# Mutating a nanobody against a Rothia PqqD family protein

Target, a PqqD family protein from Rothia: MSSLYQRAPHTAFVEGADGDGVASAASYVANLLTSEIAVLNGPSTLIWEILETPSTSEAIISEITEMYGVPRETVAPSVLGFLDSLVGRGLVVHQ

Starting nanobody, numbered sequentially along the chain: ELQLVESGGGLVQAGGSLTVSCAASGFTAGFLIAGWSRQAPGKERELVAAINDLGSTQYADTVKGRFTISRDNAKNTLYLQMNSLKPEDTAMYYCAKVIVLGSELRFYWGQGTQVTVSG

Co-folded model of the target and the binder:
């Protein structure tokens, strides 16, 4: 049985854009009950988008490696560290 | 200090409709993310609806199809239109906003407005 990461309840998201689809702007997640806010960029925005569906860390890492064309070992520690930080901040639930 | 003020609560019959609103006291401030939460007696607070500054919305499953969150872009007033109200919608309704002030992100809550649905 695989453990799953998923968005915590009561979180809301805005993808960074100025209305014309400029892709480099920061994205934001907030837990609207606890007031925790995270600022997301690039790969971390993609991780949040993947978590629209509960996902294992392996599935998340695979999507990142596929999207960016990078070796798994290049990104896996950063992806896991980021997921753990969001769990500690109450923006993601792991179980 | 900036305060959010909710209004429009009241008593309504089941099946009825009500709109609550949320504005900032003292000045109009834009928001990145805003939402409505509620707390019924003896229950935990729950997020009901959220909207971001791109107009994207999300809803709790218990209110989908009945509630609509929106904003007045000129005044940055947040609204929750509640239709087909049920007694279980009875709660204190709170707004929350994430606002950019200068270079900082600030989170604000209001004190709430009571909605009571009689059946």
């Amino acid at each position: 049985m695989s453990s799953l990461y998923q968005r915590a309840p009561h979180t809301a998201f805005v993808e960074g854009a100025d209305g014309d689809g400029v892709a480099s702007a920061a994205s934001y997640v907030a837990n609207l009950l606890t007031s925790e806010i995270a600022v997301l960029n690039g790969p971390s925005t993609l991780i949040w988008e993947i978590l629209e569906t509960p996902s294992t860390s392996e599935a998340i890492i695979s999507e990142i490696t596929e999207m960016y064309g990078v070796p798994r070992e290049t990104v896996a520690p950063s992806v896991l560290g980021f997921l753990d930080s969001l769990v500690g901040r109450g923006l993601v639930v792991h179980q | 200090e900036l305060q959010l003020v909710e209004s429009g609560g009241g008593l309504v019959q089941a099946g009825g409709s009500l709109t609550v609103s949320c504005a900032a006291s003292g000045f109009t401030a834009g928001f990145l993310i805003a939402g409505w939460s509620r707390q019924a007696p003896g229950k935990e607070r729950e997020l009901v609806a959220a909207i971001n500054d791109l107009g994207s919305t999300q809803y709790a499953d218990t209110v989908k199809g009945r509630f609509t969150i929106s904003r007045d872009n000129a005044k940055n007033t947040l609204y929750l239109q509640m239709n087909s109200l049920k007694p279980e919608d009875t709660a204190m309704y709170y707004c929350a906003k994430v606002i950019v002030l200068g270079s900082e992100l600030r989170f604000y809550w209001g004190q709430g407005t009571q909605v009571t649905v009689s059946g």

All structures and changes in binding described here were computed by a model, and none was measured.

## Candidate 1: F107S

Phe107, in the nanobody's CDR3, rested against target Leu32 and Ser35. Replacing it with serine sharply decreased predicted affinity relative to the starting design, which remained the incumbent, or best design so far. The model could not place the mutant reliably. A small polar side chain probably left target Leu32 without a hydrophobic partner here.

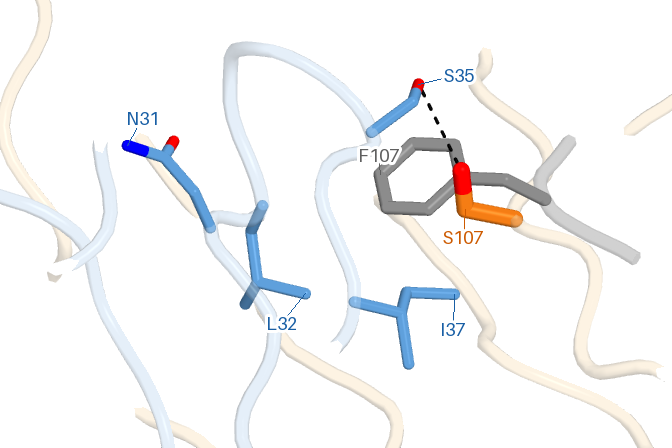
F107S near target Asn31, Leu32, Ser35 and Ile37, with the old side chain gray, the new one orange and target residues blue. Here and below, any dashes link polar atoms that lie close in one sampled model; the discussion ignores those that don't recur across predictions.

## Candidate 2: A50V/Q58L

In CDR2, Ala50 only grazed target Ala12 and Leu32, while Gln58 hydrogen-bonded to the backbone of target Thr11 and lay against Ala12. Predicted affinity fell steeply with the pair, and no dependable binding arrangement emerged. Leucine's side chain cannot make glutamine's hydrogen bond, and valine may have crowded the interface, but their effects could not be separated.

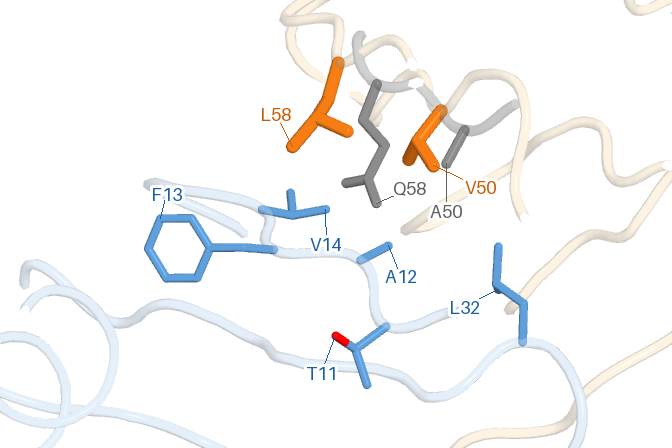
A50V/Q58L beside target Thr11 through Val14 and Leu32.

## Candidate 3: A34I/L105W

Ala34 in CDR1 made marginal contact with target Leu32, and Leu105 in CDR3 sat against target Tyr28 and Ile37. Enlarging both caused a large decrease in predicted affinity. The new contacts were too uncertain to read, although either side chain may have needed more room than the interface offered.

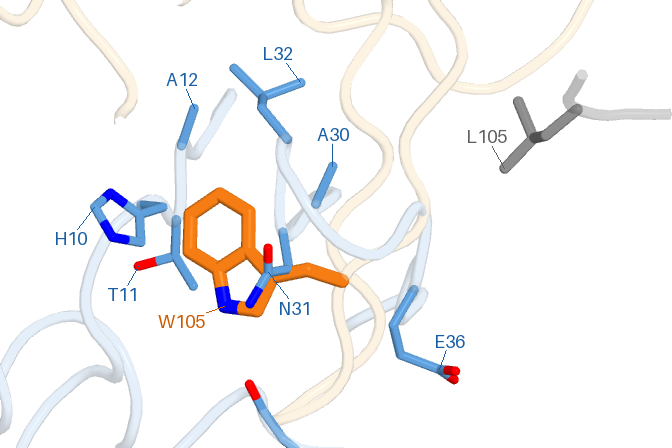
L105W, with the variant laid onto the incumbent's pose and target residues including His10, Ala12, Asn31 and Leu32 drawn.

## Candidate 4: F107M

Methionine replaced the binder's Phe107, the ring that met target Leu32 and Ser35. Predicted affinity decreased, and the mutant's position on the target was uncertain. The loss was milder than with serine, plausibly because methionine stays hydrophobic, though in this loop its flexible chain may have fitted less well than the ring.

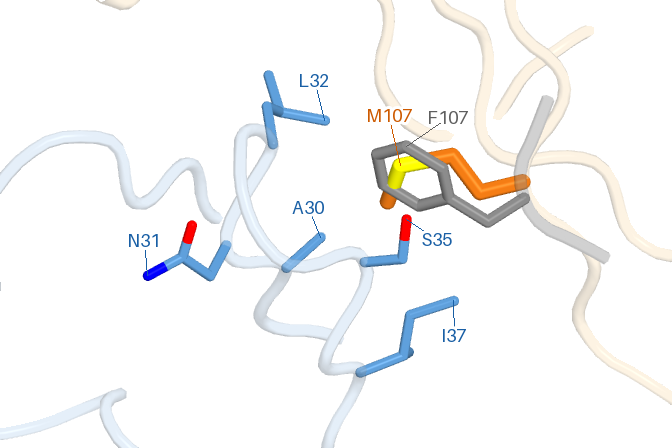
F107M among target Ala30, Asn31, Leu32, Ser35 and Ile37.

## Candidate 5: Q58S

This mutation shortened binder Gln58, which touched target Ala12 and hydrogen-bonded to the Thr11 backbone. The result was a large drop in predicted affinity, with no trustworthy structure to inspect. Serine is polar but probably too short to span the same gap. Together with the earlier leucine variant, this suggested a need for both reach and hydrogen bonding.

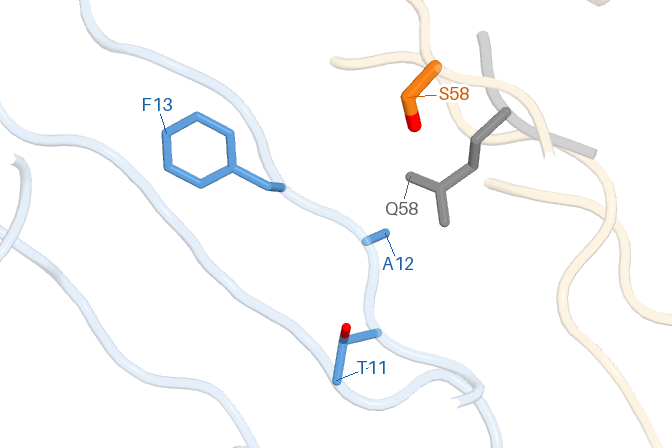
Q58S next to target Thr11, Ala12 and Phe13.

## Candidate 6: F107G

Glycine removed the side chain through which binder Phe107 contacted target Leu32 and Ser35. Predicted affinity decreased greatly, and the model did not settle on a complex. As with serine, lost hydrophobic surface was the likely cause, and glycine may also have loosened CDR3.

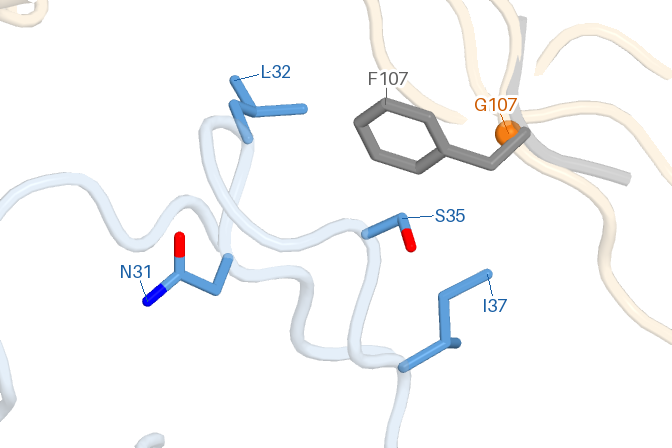
F107G laid onto the incumbent's pose, near target Asn31, Leu32, Ser35 and Ile37.

## Candidate 7: I33V/A34L

Ile33 in CDR1 nestled among target Ala12, Phe13, Val14, Tyr28 and Leu32, while its neighbor Ala34 just brushed that leucine. Shrinking the first and enlarging the second lowered predicted affinity substantially. The binding geometry was unresolved. Valine could have left a gap in this hydrophobic patch, leucine could have pushed the surfaces apart, or both.

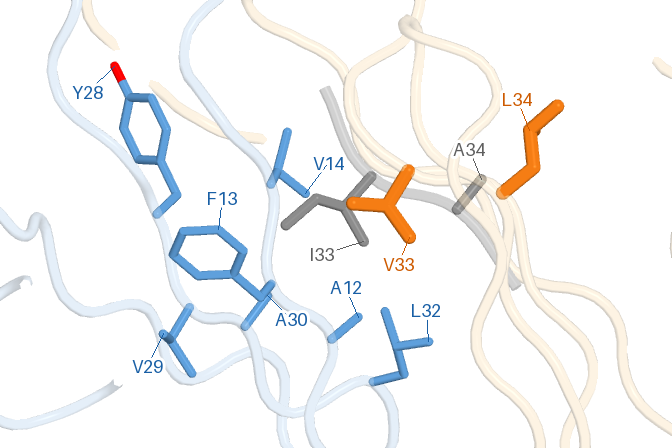
I33V/A34L facing target Ala12, Phe13, Val14, Tyr28 and Leu32.

## Candidate 8: D53Y

Asp53 in CDR2 scarcely reached target Val14. With tyrosine there, predicted affinity was essentially unchanged, so the mutation was not kept. The new ring did settle against Val14, but the added contact brought no evident benefit. This position probably lay at the rim, where a side chain can change considerably without disturbing the core.

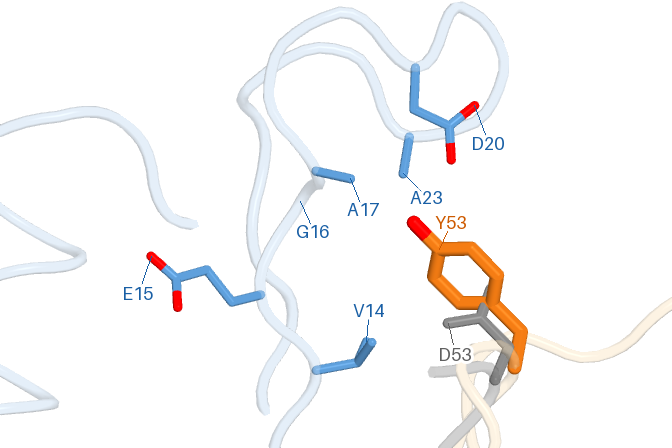
D53Y near target Val14, Glu15, Gly16, Ala17, Asp20 and Ala23.

## Candidate 9: I33F/V98L

Binder Ile33 occupied the patch formed by target Ala12, Phe13, Val14, Tyr28 and Leu32, and Val98 in CDR3 touched target Ile37. Predicted affinity dropped sharply when both were enlarged, and no reliable complex was obtained. Both replacements were hydrophobic, so the likelier problem was size or shape at one or both sites.

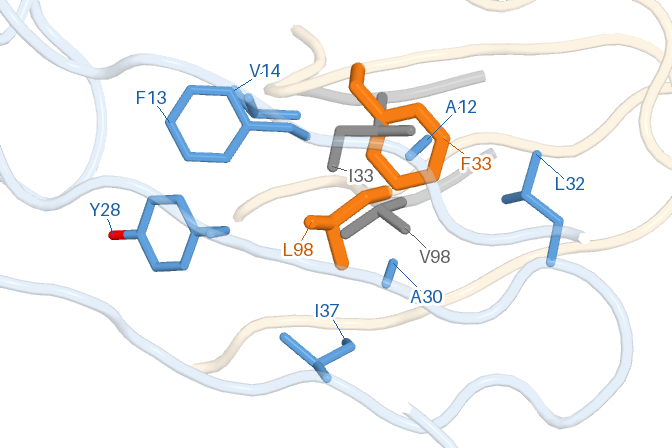
I33F/V98L with target Ala12, Phe13, Val14, Tyr28, Leu32 and Ile37.

## Candidate 10: L105F

Phenylalanine took the place of binder Leu105, which leaned on target Tyr28 and Ile37. This decreased predicted affinity and left the pose in doubt. An aromatic ring beside a tyrosine can stack favorably, but only with suitable space and orientation, which this site may not have provided.

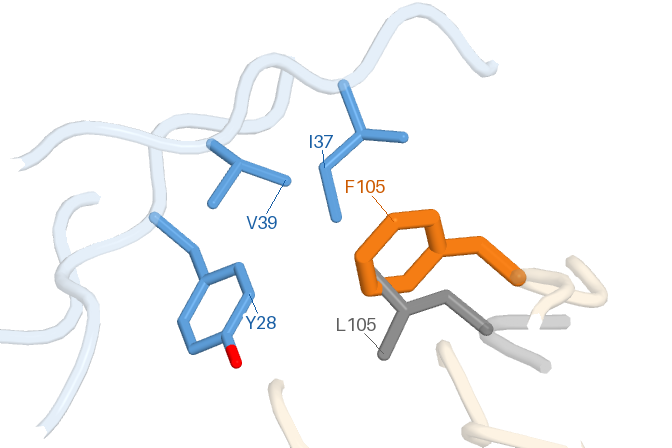
L105F beside target Tyr28, Ile37 and Val39.

## Candidate 11: I33H/L105Y

Both original binder residues contacted target Tyr28, with Ile33 also meeting target Ala12 through Val14 and Leu32, and Leu105 meeting target Ile37. A large decrease in predicted affinity followed the double mutation. Its contacts could not be assigned. Histidine may have buried polar atoms in a hydrophobic patch, and tyrosine may have shared phenylalanine's apparent difficulty at position 105.

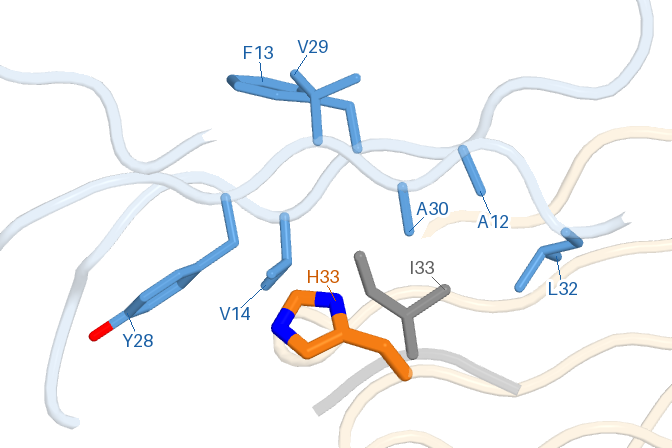
I33H laid onto the incumbent's pose, among target Ala12, Phe13, Val14, Tyr28 and Leu32.

## Candidate 12: L32Y/N52D

The binder's own Leu32, in CDR1, lay against target Tyr28. Asn52 in CDR2 touched target Val14 and hydrogen-bonded to the Phe13 backbone. Mutating both reduced predicted affinity severely, leaving no credible placement. Aspartate adds a charge and lacks asparagine's hydrogen-bond donor, which could have broken the backbone bond, though the bulkier tyrosine might equally have been responsible.

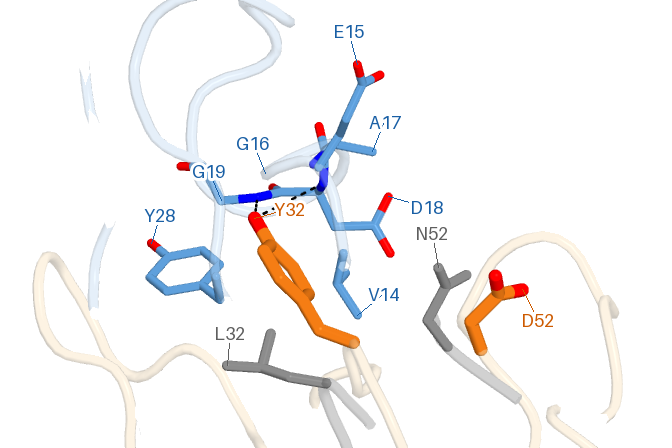
L32Y/N52D near target Val14 through Gly19 and Tyr28.

## Candidate 13: G30D/F107I

Gly30 in CDR1 had no consistent contact with the target, whereas binder Phe107 met target Leu32 and Ser35. Predicted affinity went down, and the complex was poorly defined. Like methionine, isoleucine retained hydrophobic bulk at 107, perhaps explaining why this candidate lost less than the serine and glycine mutants. The aspartate's contribution was unknown.

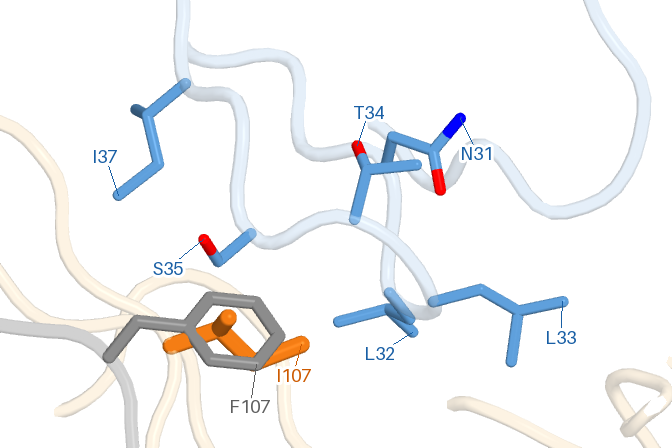
F107I laid onto the incumbent's pose, alongside target Asn31 through Ser35 and Ile37.

## Candidate 14: V100I

Val100 in CDR3 made no persistent contact with the target, and isoleucine lengthened it by one carbon. Predicted affinity increased, making this candidate the incumbent and carrying V100I forward. Ile100 had no steady target contact either, so the contacts did not explain the gain. An effect on the loop's own conformation was one possibility.

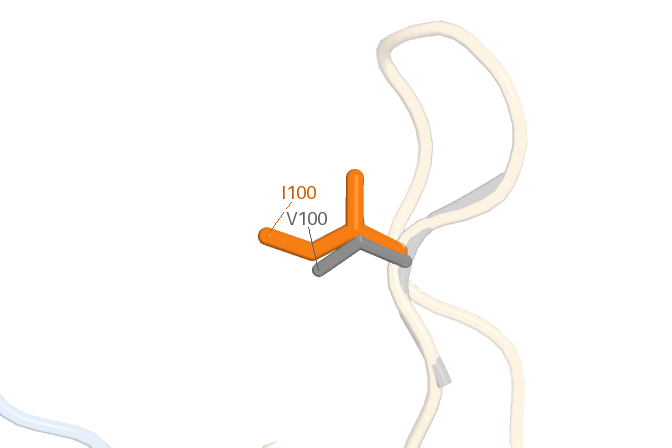
V100I, with no target residue close enough to be drawn.

## Candidate 15: A34S

Serine added a hydroxyl to binder Ala34, which lightly touched target Leu32. Against the V100I incumbent, predicted affinity decreased greatly, and the model found no convincing pose. Such a faint contact hardly accounted for the loss. The position may have had little tolerance for added size or polarity, consistent with the isoleucine and leucine double mutants.

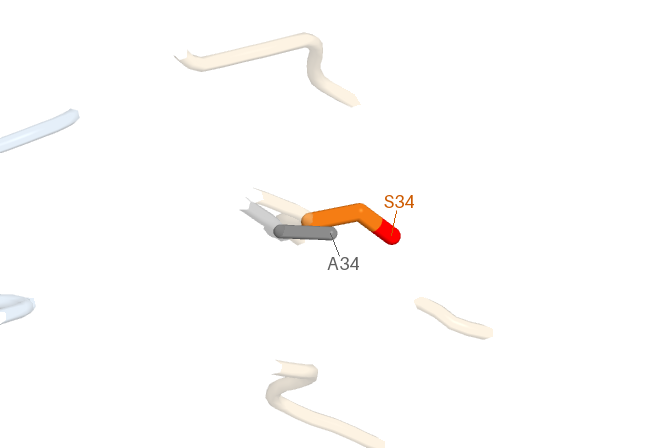
A34S, shown without target residues because none is near enough to draw.

## Candidate 16: L32W

Tryptophan replaced binder Leu32, a partner of target Tyr28. Predicted affinity fell far below the incumbent's, and the new ring's contacts could not be established. This single mutation suggested that a large aromatic fitted poorly here, which may also have applied to the earlier tyrosine.

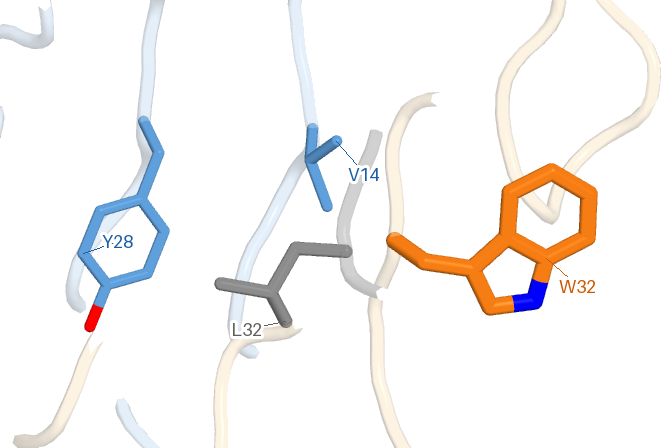
L32W beside target Val14 and Tyr28.

## Candidate 17: L105P/F107M

In the incumbent's CDR3, Leu105 contacted target Tyr28 and Ile37, and Phe107 contacted target Leu32, Ser35 and Ile37. Changing them together produced a large increase in predicted affinity, and both mutations joined V100I in the new incumbent.

Pro105 kept leucine's partners and also reached target Val39, while Met107 retained those of phenylalanine. Nearby, the unchanged framework residue Trp109 gained a contact with target Leu32 and a hydrogen bond to target Ser35. Proline restricts the backbone and may have shaped the loop so that methionine and tryptophan sat more snugly. F107M alone had lowered predicted affinity in the starting design, however, and L105P was never tested alone, so the gain could be credited only to the pair in the presence of Ile100.

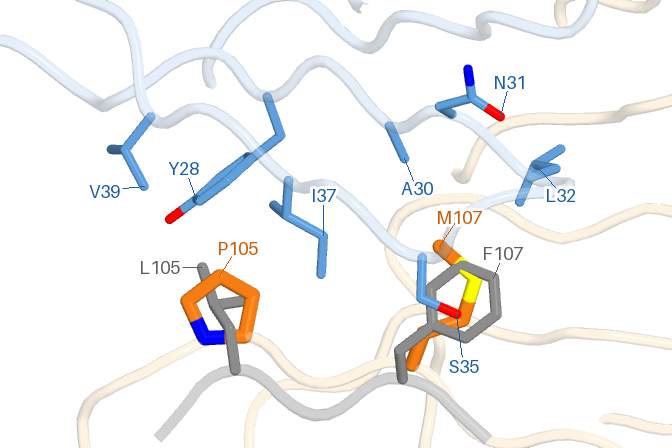
L105P/F107M against target Tyr28, Leu32, Ser35, Ile37 and Val39.

## Candidate 18: N52S/P105F

Binder Asn52 hydrogen-bonded to the backbone of target Phe13 and touched Val14, while binder Pro105 lay across target Tyr28, Ile37 and Val39. Predicted affinity decreased steeply, so the incumbent stood. No firm pose was available to interpret. Serine may have been too short for the backbone bond, and phenylalanine exchanged proline's constraint for a ring that had already fared poorly at 105.

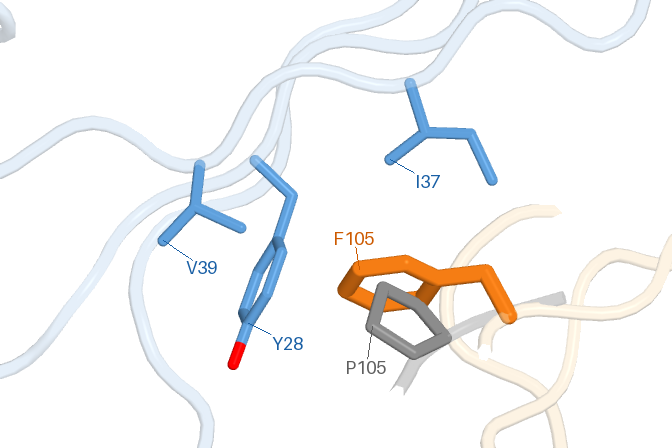
P105F next to target Tyr28, Ile37 and Val39.

## The final design: V100I/L105P/F107M

Candidate 17 was the best overall, with a confidently modelled interface and far higher predicted affinity than the starting nanobody.

Final sequence: ELQLVESGGGLVQAGGSLTVSCAASGFTAGFLIAGWSRQAPGKERELVAAINDLGSTQYADTVKGRFTISRDNAKNTLYLQMNSLKPEDTAMYYCAKVIILGSEPRMYWGQGTQVTVSG

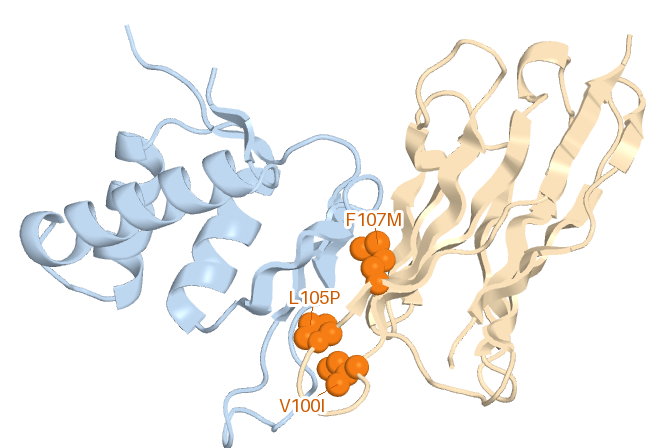
The whole final complex, with the target pale blue, the binder pale orange and the side chains changed by V100I/L105P/F107M as orange spheres.

## What this target wants from a binder

The predictions favored moderately sized hydrophobic side chains over the target's nonpolar strand surface. Binder Ile33 covered target Ala12, Phe13, Val14, Tyr28 and Leu32, with binder Leu32 also against Tyr28 and binder Val98 against target Ile37. The preferred CDR3 combined Pro105, over target Tyr28, Ile37 and Val39, with Met107, over target Leu32, Ser35 and Ile37. Ile100 helped without a steady contact.

Along the target's His10 to Phe13 stretch, the favored design kept hydrogen bonds from the amide side chains of binder Asn52 and Gln58, plus a backbone hydrogen bond between binder Leu47 and target His10. Framework residues Arg45, Leu47 and Trp109 together covered target Leu32 and Leu33, although none was mutated to test its importance.

The predictions disfavored tiny residues at binder position 107, aromatics at 32 and 105, and serine at 34 or 58. Replacing Ile33 or Asn52, or enlarging Ala34, Ala50 or Val98, also looked unfavorable, though only in double mutants. Neighboring CDR3 mutations are worth evaluating together, since Met107 decreased predicted affinity by itself yet belonged to the best design.